Substitutions in a minibinder against a STAS/SEC14 domain-containing protein

The target is a STAS/SEC14 domain-containing protein from Reichenbachiellaceae.

Target sequence: MSISQITHQGKRIIFVDYSQCKNKKEMIDVVSQVADYLLALPDPHLLLLFDYTNAHGSTEFMNAAKAAREKILQSKTTKSAALGITGIKKILLNGYNAVSGEAKMKPFDNKEAALAYLLSAE

Starting binder sequence: SIEKEVAKLAKKAKGNDEKALKVMKEIIKKLKKEFSKKRKYTKKDDEEIEDSALLIFGIAFLLGLFLKN

All structures and binding outcomes here are computed, not measured.

Trial 1 puts serine in place of Asp51 in the binder's third helix, and the verdict is improved predicted binding. The aspartate forms a salt bridge with target Lys24 and rests against Gly57. Serine gives up the bridge but hydrogen-bonds to target His56 and the Gly57 backbone, and the binder shifts. A small, neutral hydrogen-bonding residue probably fits this target loop better. This variant becomes the working design.

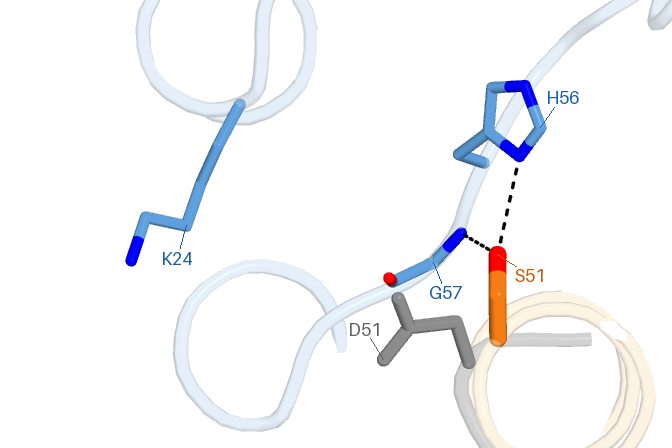
Serine (orange) in place of binder Asp51 (gray), with target Lys24, His56 and Gly57 in blue. Each close-up shows one of several predicted models, with close polar atoms joined by dashes; a bond that most other predictions lack is treated as absent in the text.

In trial 2, alanine in place of Phe61, also in the third helix, is predicted to be detrimental to binding. The ring lies against target Met62 and Lys66, whereas alanine reaches only Lys66. Losing nonpolar cover over the methionine is a likely cost, and Phe61 stays.

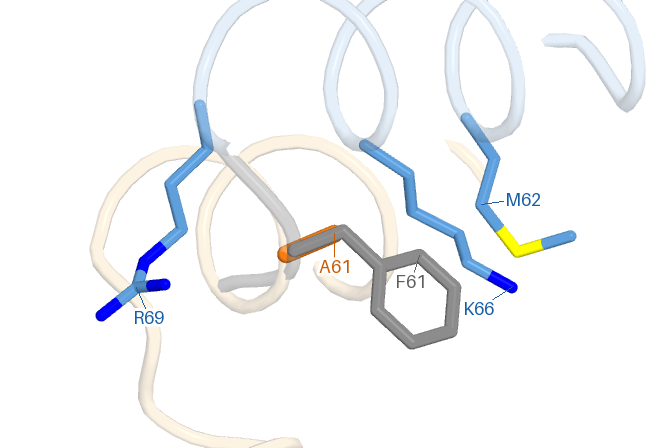
Alanine in place of binder Phe61, with target Met62, Lys66 and Arg69.

Trial 3 assesses tryptophan in place of Val6 in the first helix and leucine in place of Phe66 in the tail loop, and predicted binding is weaker than the working design's. Val6 ordinarily meets target Leu92, and Phe66 meets target Tyr96. The variant cannot be placed reliably on the target, so contacts cannot say which substitution is responsible. Neither is kept.

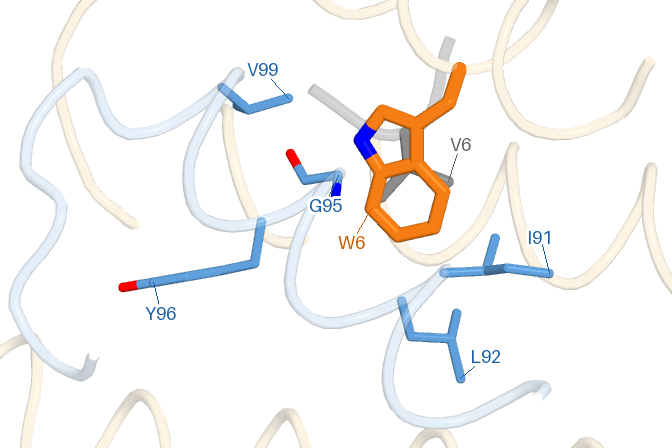
Tryptophan in place of binder Val6, with target Ile91, Leu92, Gly95 and Tyr96.

Trial 4 alters the binder with valine in place of Ile56 in the third helix and methionine in place of Leu65 in the tail, and its modelled grip loosens. The shorter valine keeps target Leu92 and Leu93 but loses Lys89. Methionine leaves the leucine's partner, target Tyr96, and only grazes Arg69. Either loss of packing could matter, and both substitutions are dropped.

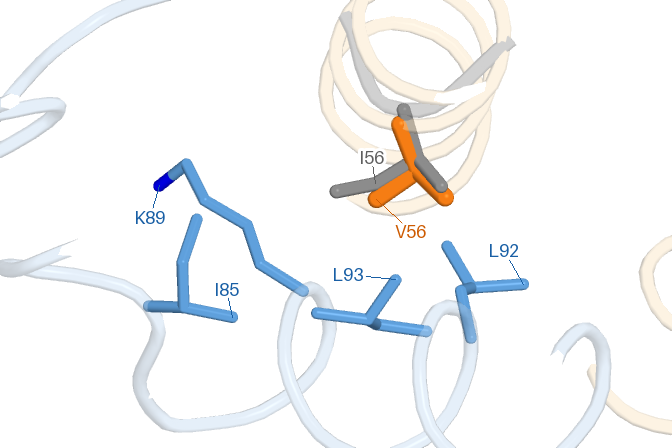
Valine in place of binder Ile56, with target Ile85, Lys89, Leu92 and Leu93.

In trial 5, isoleucine in place of Phe35 in the second helix produces weaker predicted binding. Phenylalanine sits against target Ile88, which isoleucine scarcely reaches. The binder shifts, and its first helix loses contacts with target Ile91, Leu92 and Gly95. The ring's reach may help seat the binder, and Phe35 is retained.

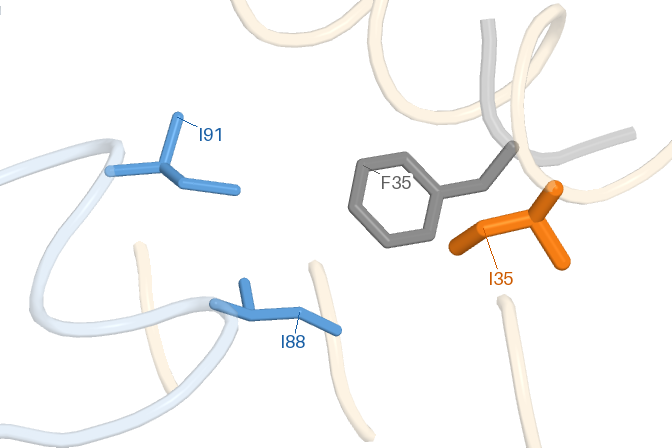
Isoleucine in place of binder Phe35, with target Ile88 and Ile91.

Trial 6 enters threonine in place of Ile27 in the second helix, and predicted affinity worsens. Threonine actually meets target Leu92 more fully than isoleucine does, so the local contact does not explain the result. The binder again shifts and sheds first-helix contacts, perhaps because a smaller, polar side chain supports its helices less well. Ile27 stays.

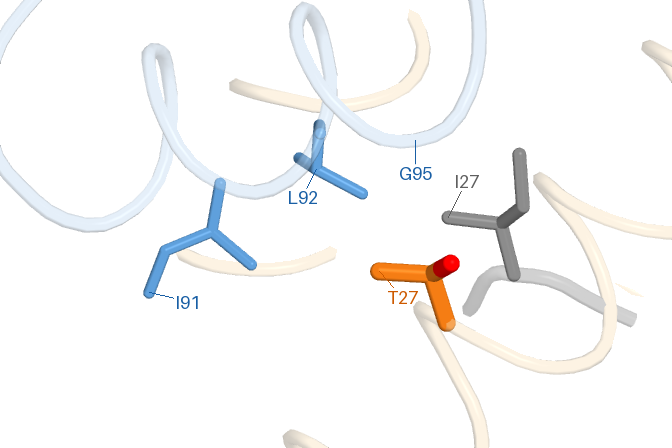
Threonine in place of binder Ile27, with the old binder laid onto the new pose beside target Ile91, Leu92 and Gly95.

The verdict on trial 7, isoleucine in place of Leu54 and serine in place of Phe61, is greatly reduced predicted binding. In the working design these third-helix residues share target Met62, with Leu54 also meeting target Gly57 and Ser58, and Phe61 meeting target Lys66. No dependable bound arrangement emerges for the variant. Disrupted packing around the methionine is plausible, but the two effects cannot be separated, and the pair is discarded.

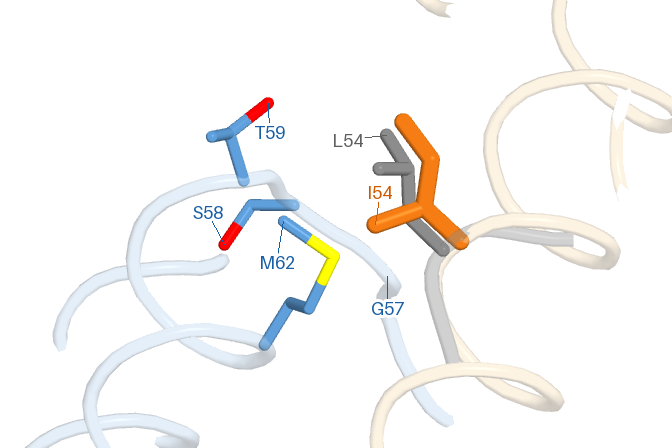
Isoleucine in place of binder Leu54, with target Gly57, Ser58, Thr59 and Met62.

In trial 8, lysine in place of Leu65 and tyrosine in place of Asn69, both in the tail, are together computed to be detrimental to binding. Position 65 moves from target Tyr96 to Arg69 as the pose shifts, while position 69 has no lasting target contact in either form. Trading a nonpolar contact for one between positive residues may be the cost. Neither substitution is carried forward.

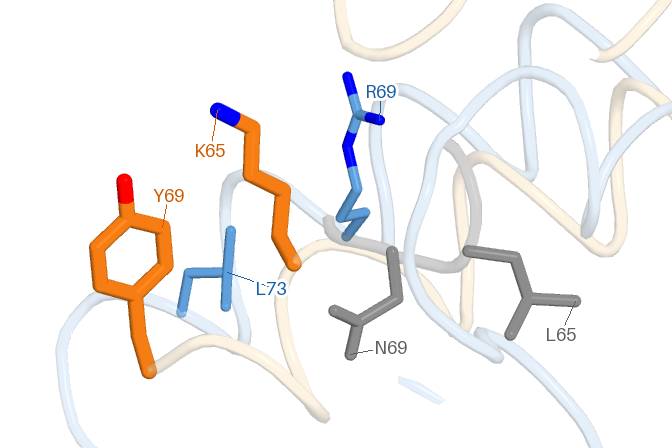
Lysine in place of binder Leu65 and tyrosine in place of Asn69, with the old binder laid onto the new pose beside target Arg69 and Leu73.

Trial 9 examines lysine in place of Leu31 in the second helix and serine in place of Phe66 in the tail, and modelled binding is weaker than the working design's. The original side chains make nonpolar contacts with target Leu92 and Tyr96, respectively. Polar replacements probably suit that surface poorly, though the variant's placement is too uncertain to show this. Both originals stay.

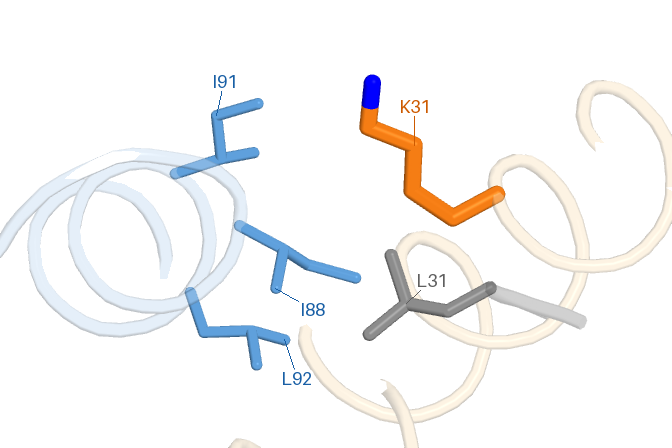
Lysine in place of binder Leu31, with target Ile88, Ile91 and Leu92.

Trial 10 gives the binder valine in place of Glu3 in the first helix and tyrosine in place of Glu34 in the second, and its predicted grip tightens. Valine keeps the contact with target Ile91 and adds Asn94, and a nonpolar side chain plausibly suits the isoleucine better than a charged one. Position 34 makes no consistent target contact before or after, but could act through the binder's fold. Neither can be credited alone, and both join the working design.

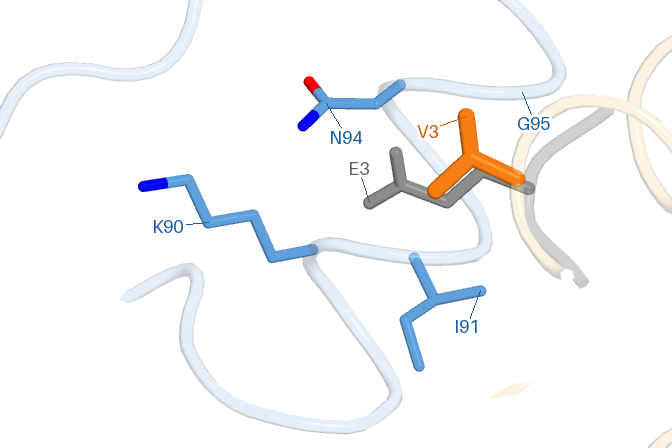
Valine in place of binder Glu3, with target Lys90, Ile91, Asn94 and Gly95.

In trial 11, valine in place of Asp17 in the second helix and isoleucine in place of Leu62 in the third produce much weaker predicted binding. Valine removes a like-charge pairing with target Glu70, but also the salt bridge to Arg69. Position 62 leaves target Ala68 and the strand residue Phe50 for Ala65, Lys66 and Arg69 along a target helix. Binder Ser51 also loses its hydrogen bond to target His56. Any of these losses could contribute, and the pair is rejected.

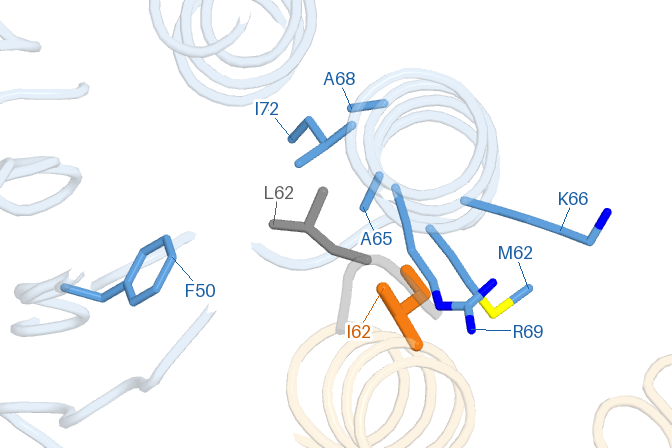
Isoleucine in place of binder Leu62, with target Phe50, Ala65, Lys66, Ala68 and Arg69.

Trial 12 enters phenylalanine in place of Ala10 in the first helix, and predicted affinity improves greatly. Alanine meets only target Tyr96, whereas the ring spans Leu92, Gly95 and Tyr96. Glycine has no side chain, so it probably leaves a hollow on the target helix that the ring can fill. Binder Leu62 also gains target Val31. Phe10 joins the working design.

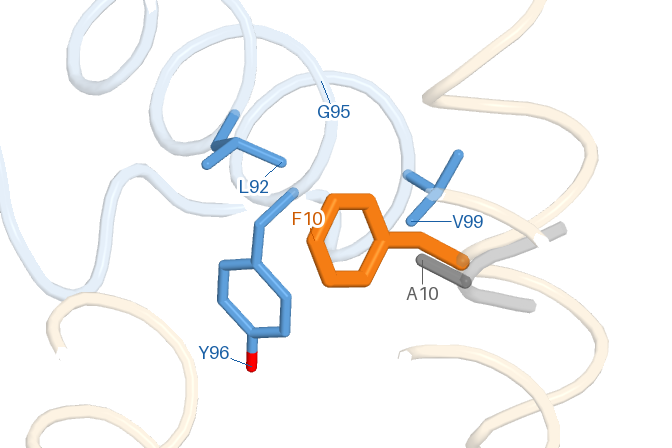
Phenylalanine in place of binder Ala10, with target Leu92, Gly95, Tyr96 and Val99.

For trial 13, alanine in place of Phe10 and phenylalanine in place of Ile56, the verdict is sharply reduced predicted binding. Alanine only brushes target Tyr96 and Val99, while position 56 keeps target Leu92 and exchanges Lys89 for Leu93 and Tyr96. Undoing the previous gain could explain the drop, and the new ring evidently does not make up for it. Phe10 and Ile56 remain.

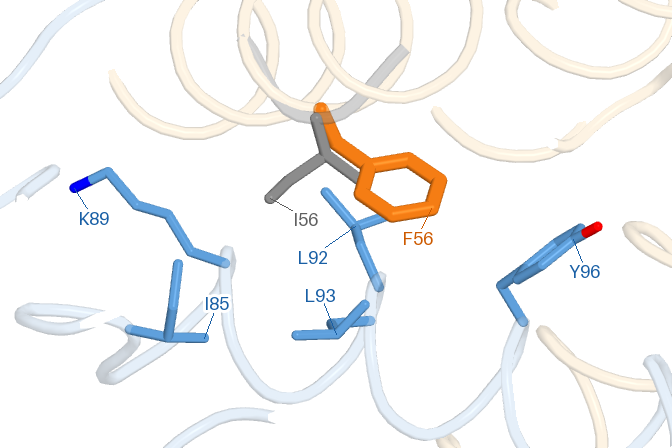
Phenylalanine in place of binder Ile56, with target Lys89, Leu92, Leu93 and Tyr96.

In trial 14, serine in place of Ala7 in the first helix is neutral for predicted binding. Serine preserves the contact with target Gly95 and adds a hydrogen bond to its backbone. That bond may only repay the cost of taking the hydroxyl out of water. The working design keeps Ala7.

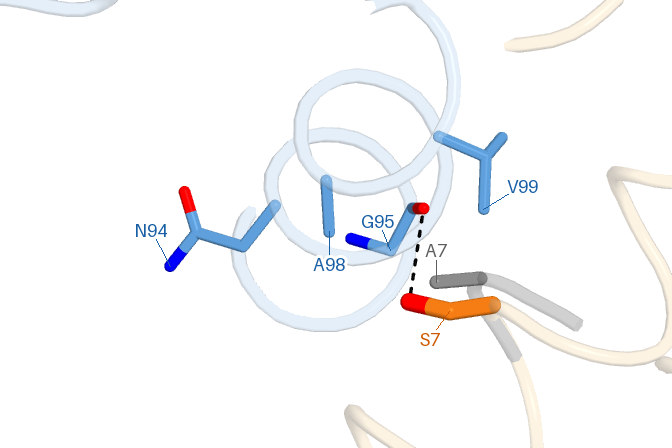
Serine in place of binder Ala7, with target Asn94, Gly95, Ala98 and Val99.

Trial 15 assesses tyrosine in place of Ala7 and tryptophan in place of Leu21, and expected binding is on par with the working design's. Tyrosine reaches target Ala98 and Val99 instead of Gly95. Tryptophan, on the second helix, keeps target Met62 and adds Thr59. Elsewhere, salt bridges rearrange and binder Leu54 loses target Met62, so gains and losses may cancel. Neither substitution is adopted.

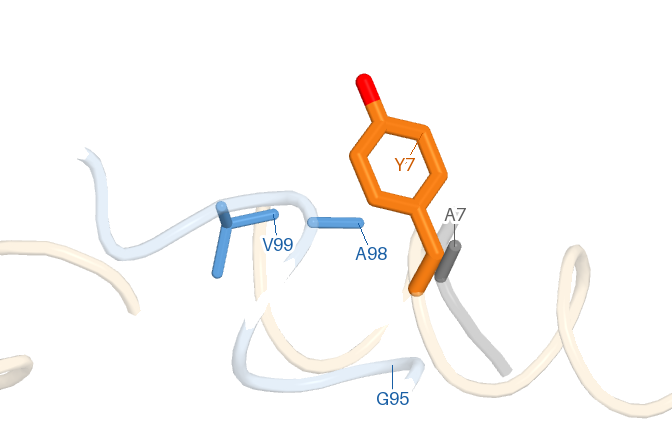
Tyrosine in place of binder Ala7, with target Gly95, Ala98 and Val99.

Trial 16 alters the binder's tail with valine in place of Leu67, and its modelled grip stays about as it was. Leucine only skims target Arg69 and Leu73, and valine makes no persistent contact, so there seems little to lose here. Leu67 stays.

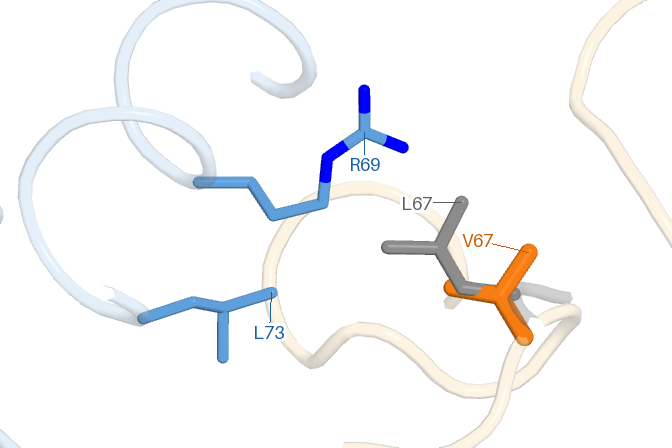
Valine in place of binder Leu67, with target Arg69 and Leu73.

In trial 17, tyrosine in place of Leu55 in the third helix produces far weaker predicted binding. Leucine nestles among target Tyr52, Ala55, Gly57, Phe61 and Lys89. Tyrosine keeps only Ala55 and Lys89 of these while reaching Met27, and binder Ser51 loses hydrogen bonds to target His56 and Gly57. The longer, polar-tipped side chain probably fits this pocket badly and disturbs the neighbouring loop contacts. It is not kept.

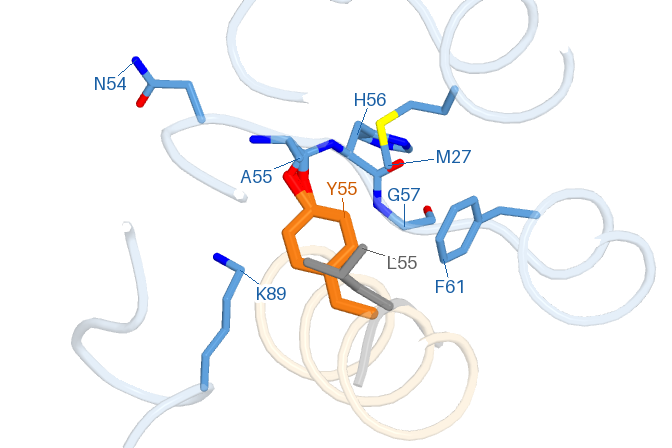
Tyrosine in place of binder Leu55, with target Met27, Ala55, Gly57, Phe61 and Lys89.

Trial 18 enters tyrosine in place of Phe35 in the second helix and leucine in place of Glu48 in the third, and predicted affinity is roughly maintained. Both positions still meet target Ile88, though position 35 loses target Ile91. Keeping an aromatic ring may preserve what isoleucine at 35 could not, but the pairing leaves this uncertain. The working design is unchanged.

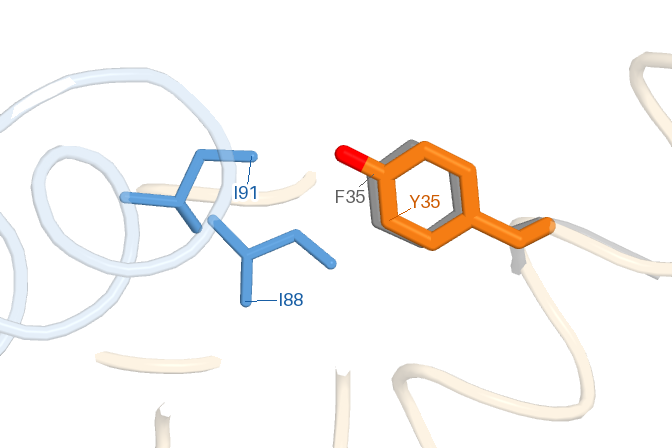
Tyrosine in place of binder Phe35, with target Ile88 and Ile91.

The best design overall comes from trial 12 and carries Val3, Phe10, Tyr34 and Ser51. It is predicted to bind far better than the starting design, and its interface is modelled with confidence.

Final binder sequence: SIVKEVAKLFKKAKGNDEKALKVMKEIIKKLKKYFSKKRKYTKKDDEEIESSALLIFGIAFLLGLFLKN

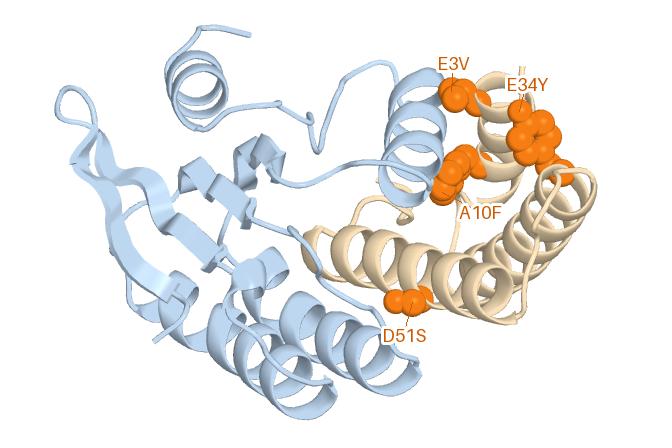
The final complex, with the target pale blue, the binder pale orange and the side chains that differ from the start as orange spheres.

The predictions favor broad nonpolar cover of the target helix running from Ile88 to Val99. The clearest gain is phenylalanine at binder position 10, lying over target Leu92, Gly95 and Tyr96. Binder Val6, Leu31, Ile56, Leu65 and Phe66 line the same helix, along with an aromatic ring at 35, and isoleucine is preferred to threonine at 27. Val3 and Tyr34 are supported only as a pair.

Across the rest of the site, the predictions favor a small hydrogen-bonding residue at binder position 51 beside target His56 and Gly57, leucine at 55 in the adjacent pocket, and a large nonpolar side chain at 61 over target Met62. Binder Leu54, Leu62 and Asp17, with its salt bridge to target Arg69, also look worth keeping, although that evidence comes from paired substitutions.

The predictions argue against tyrosine at binder position 55, small side chains at 10 or 61 and, less certainly, polar or charged residues at 31, 65 and 66. Positions 7, 21, 48 and 67 tolerate the substitutions tried without a predicted gain, even where these add a hydrogen bond or more bulk against the target.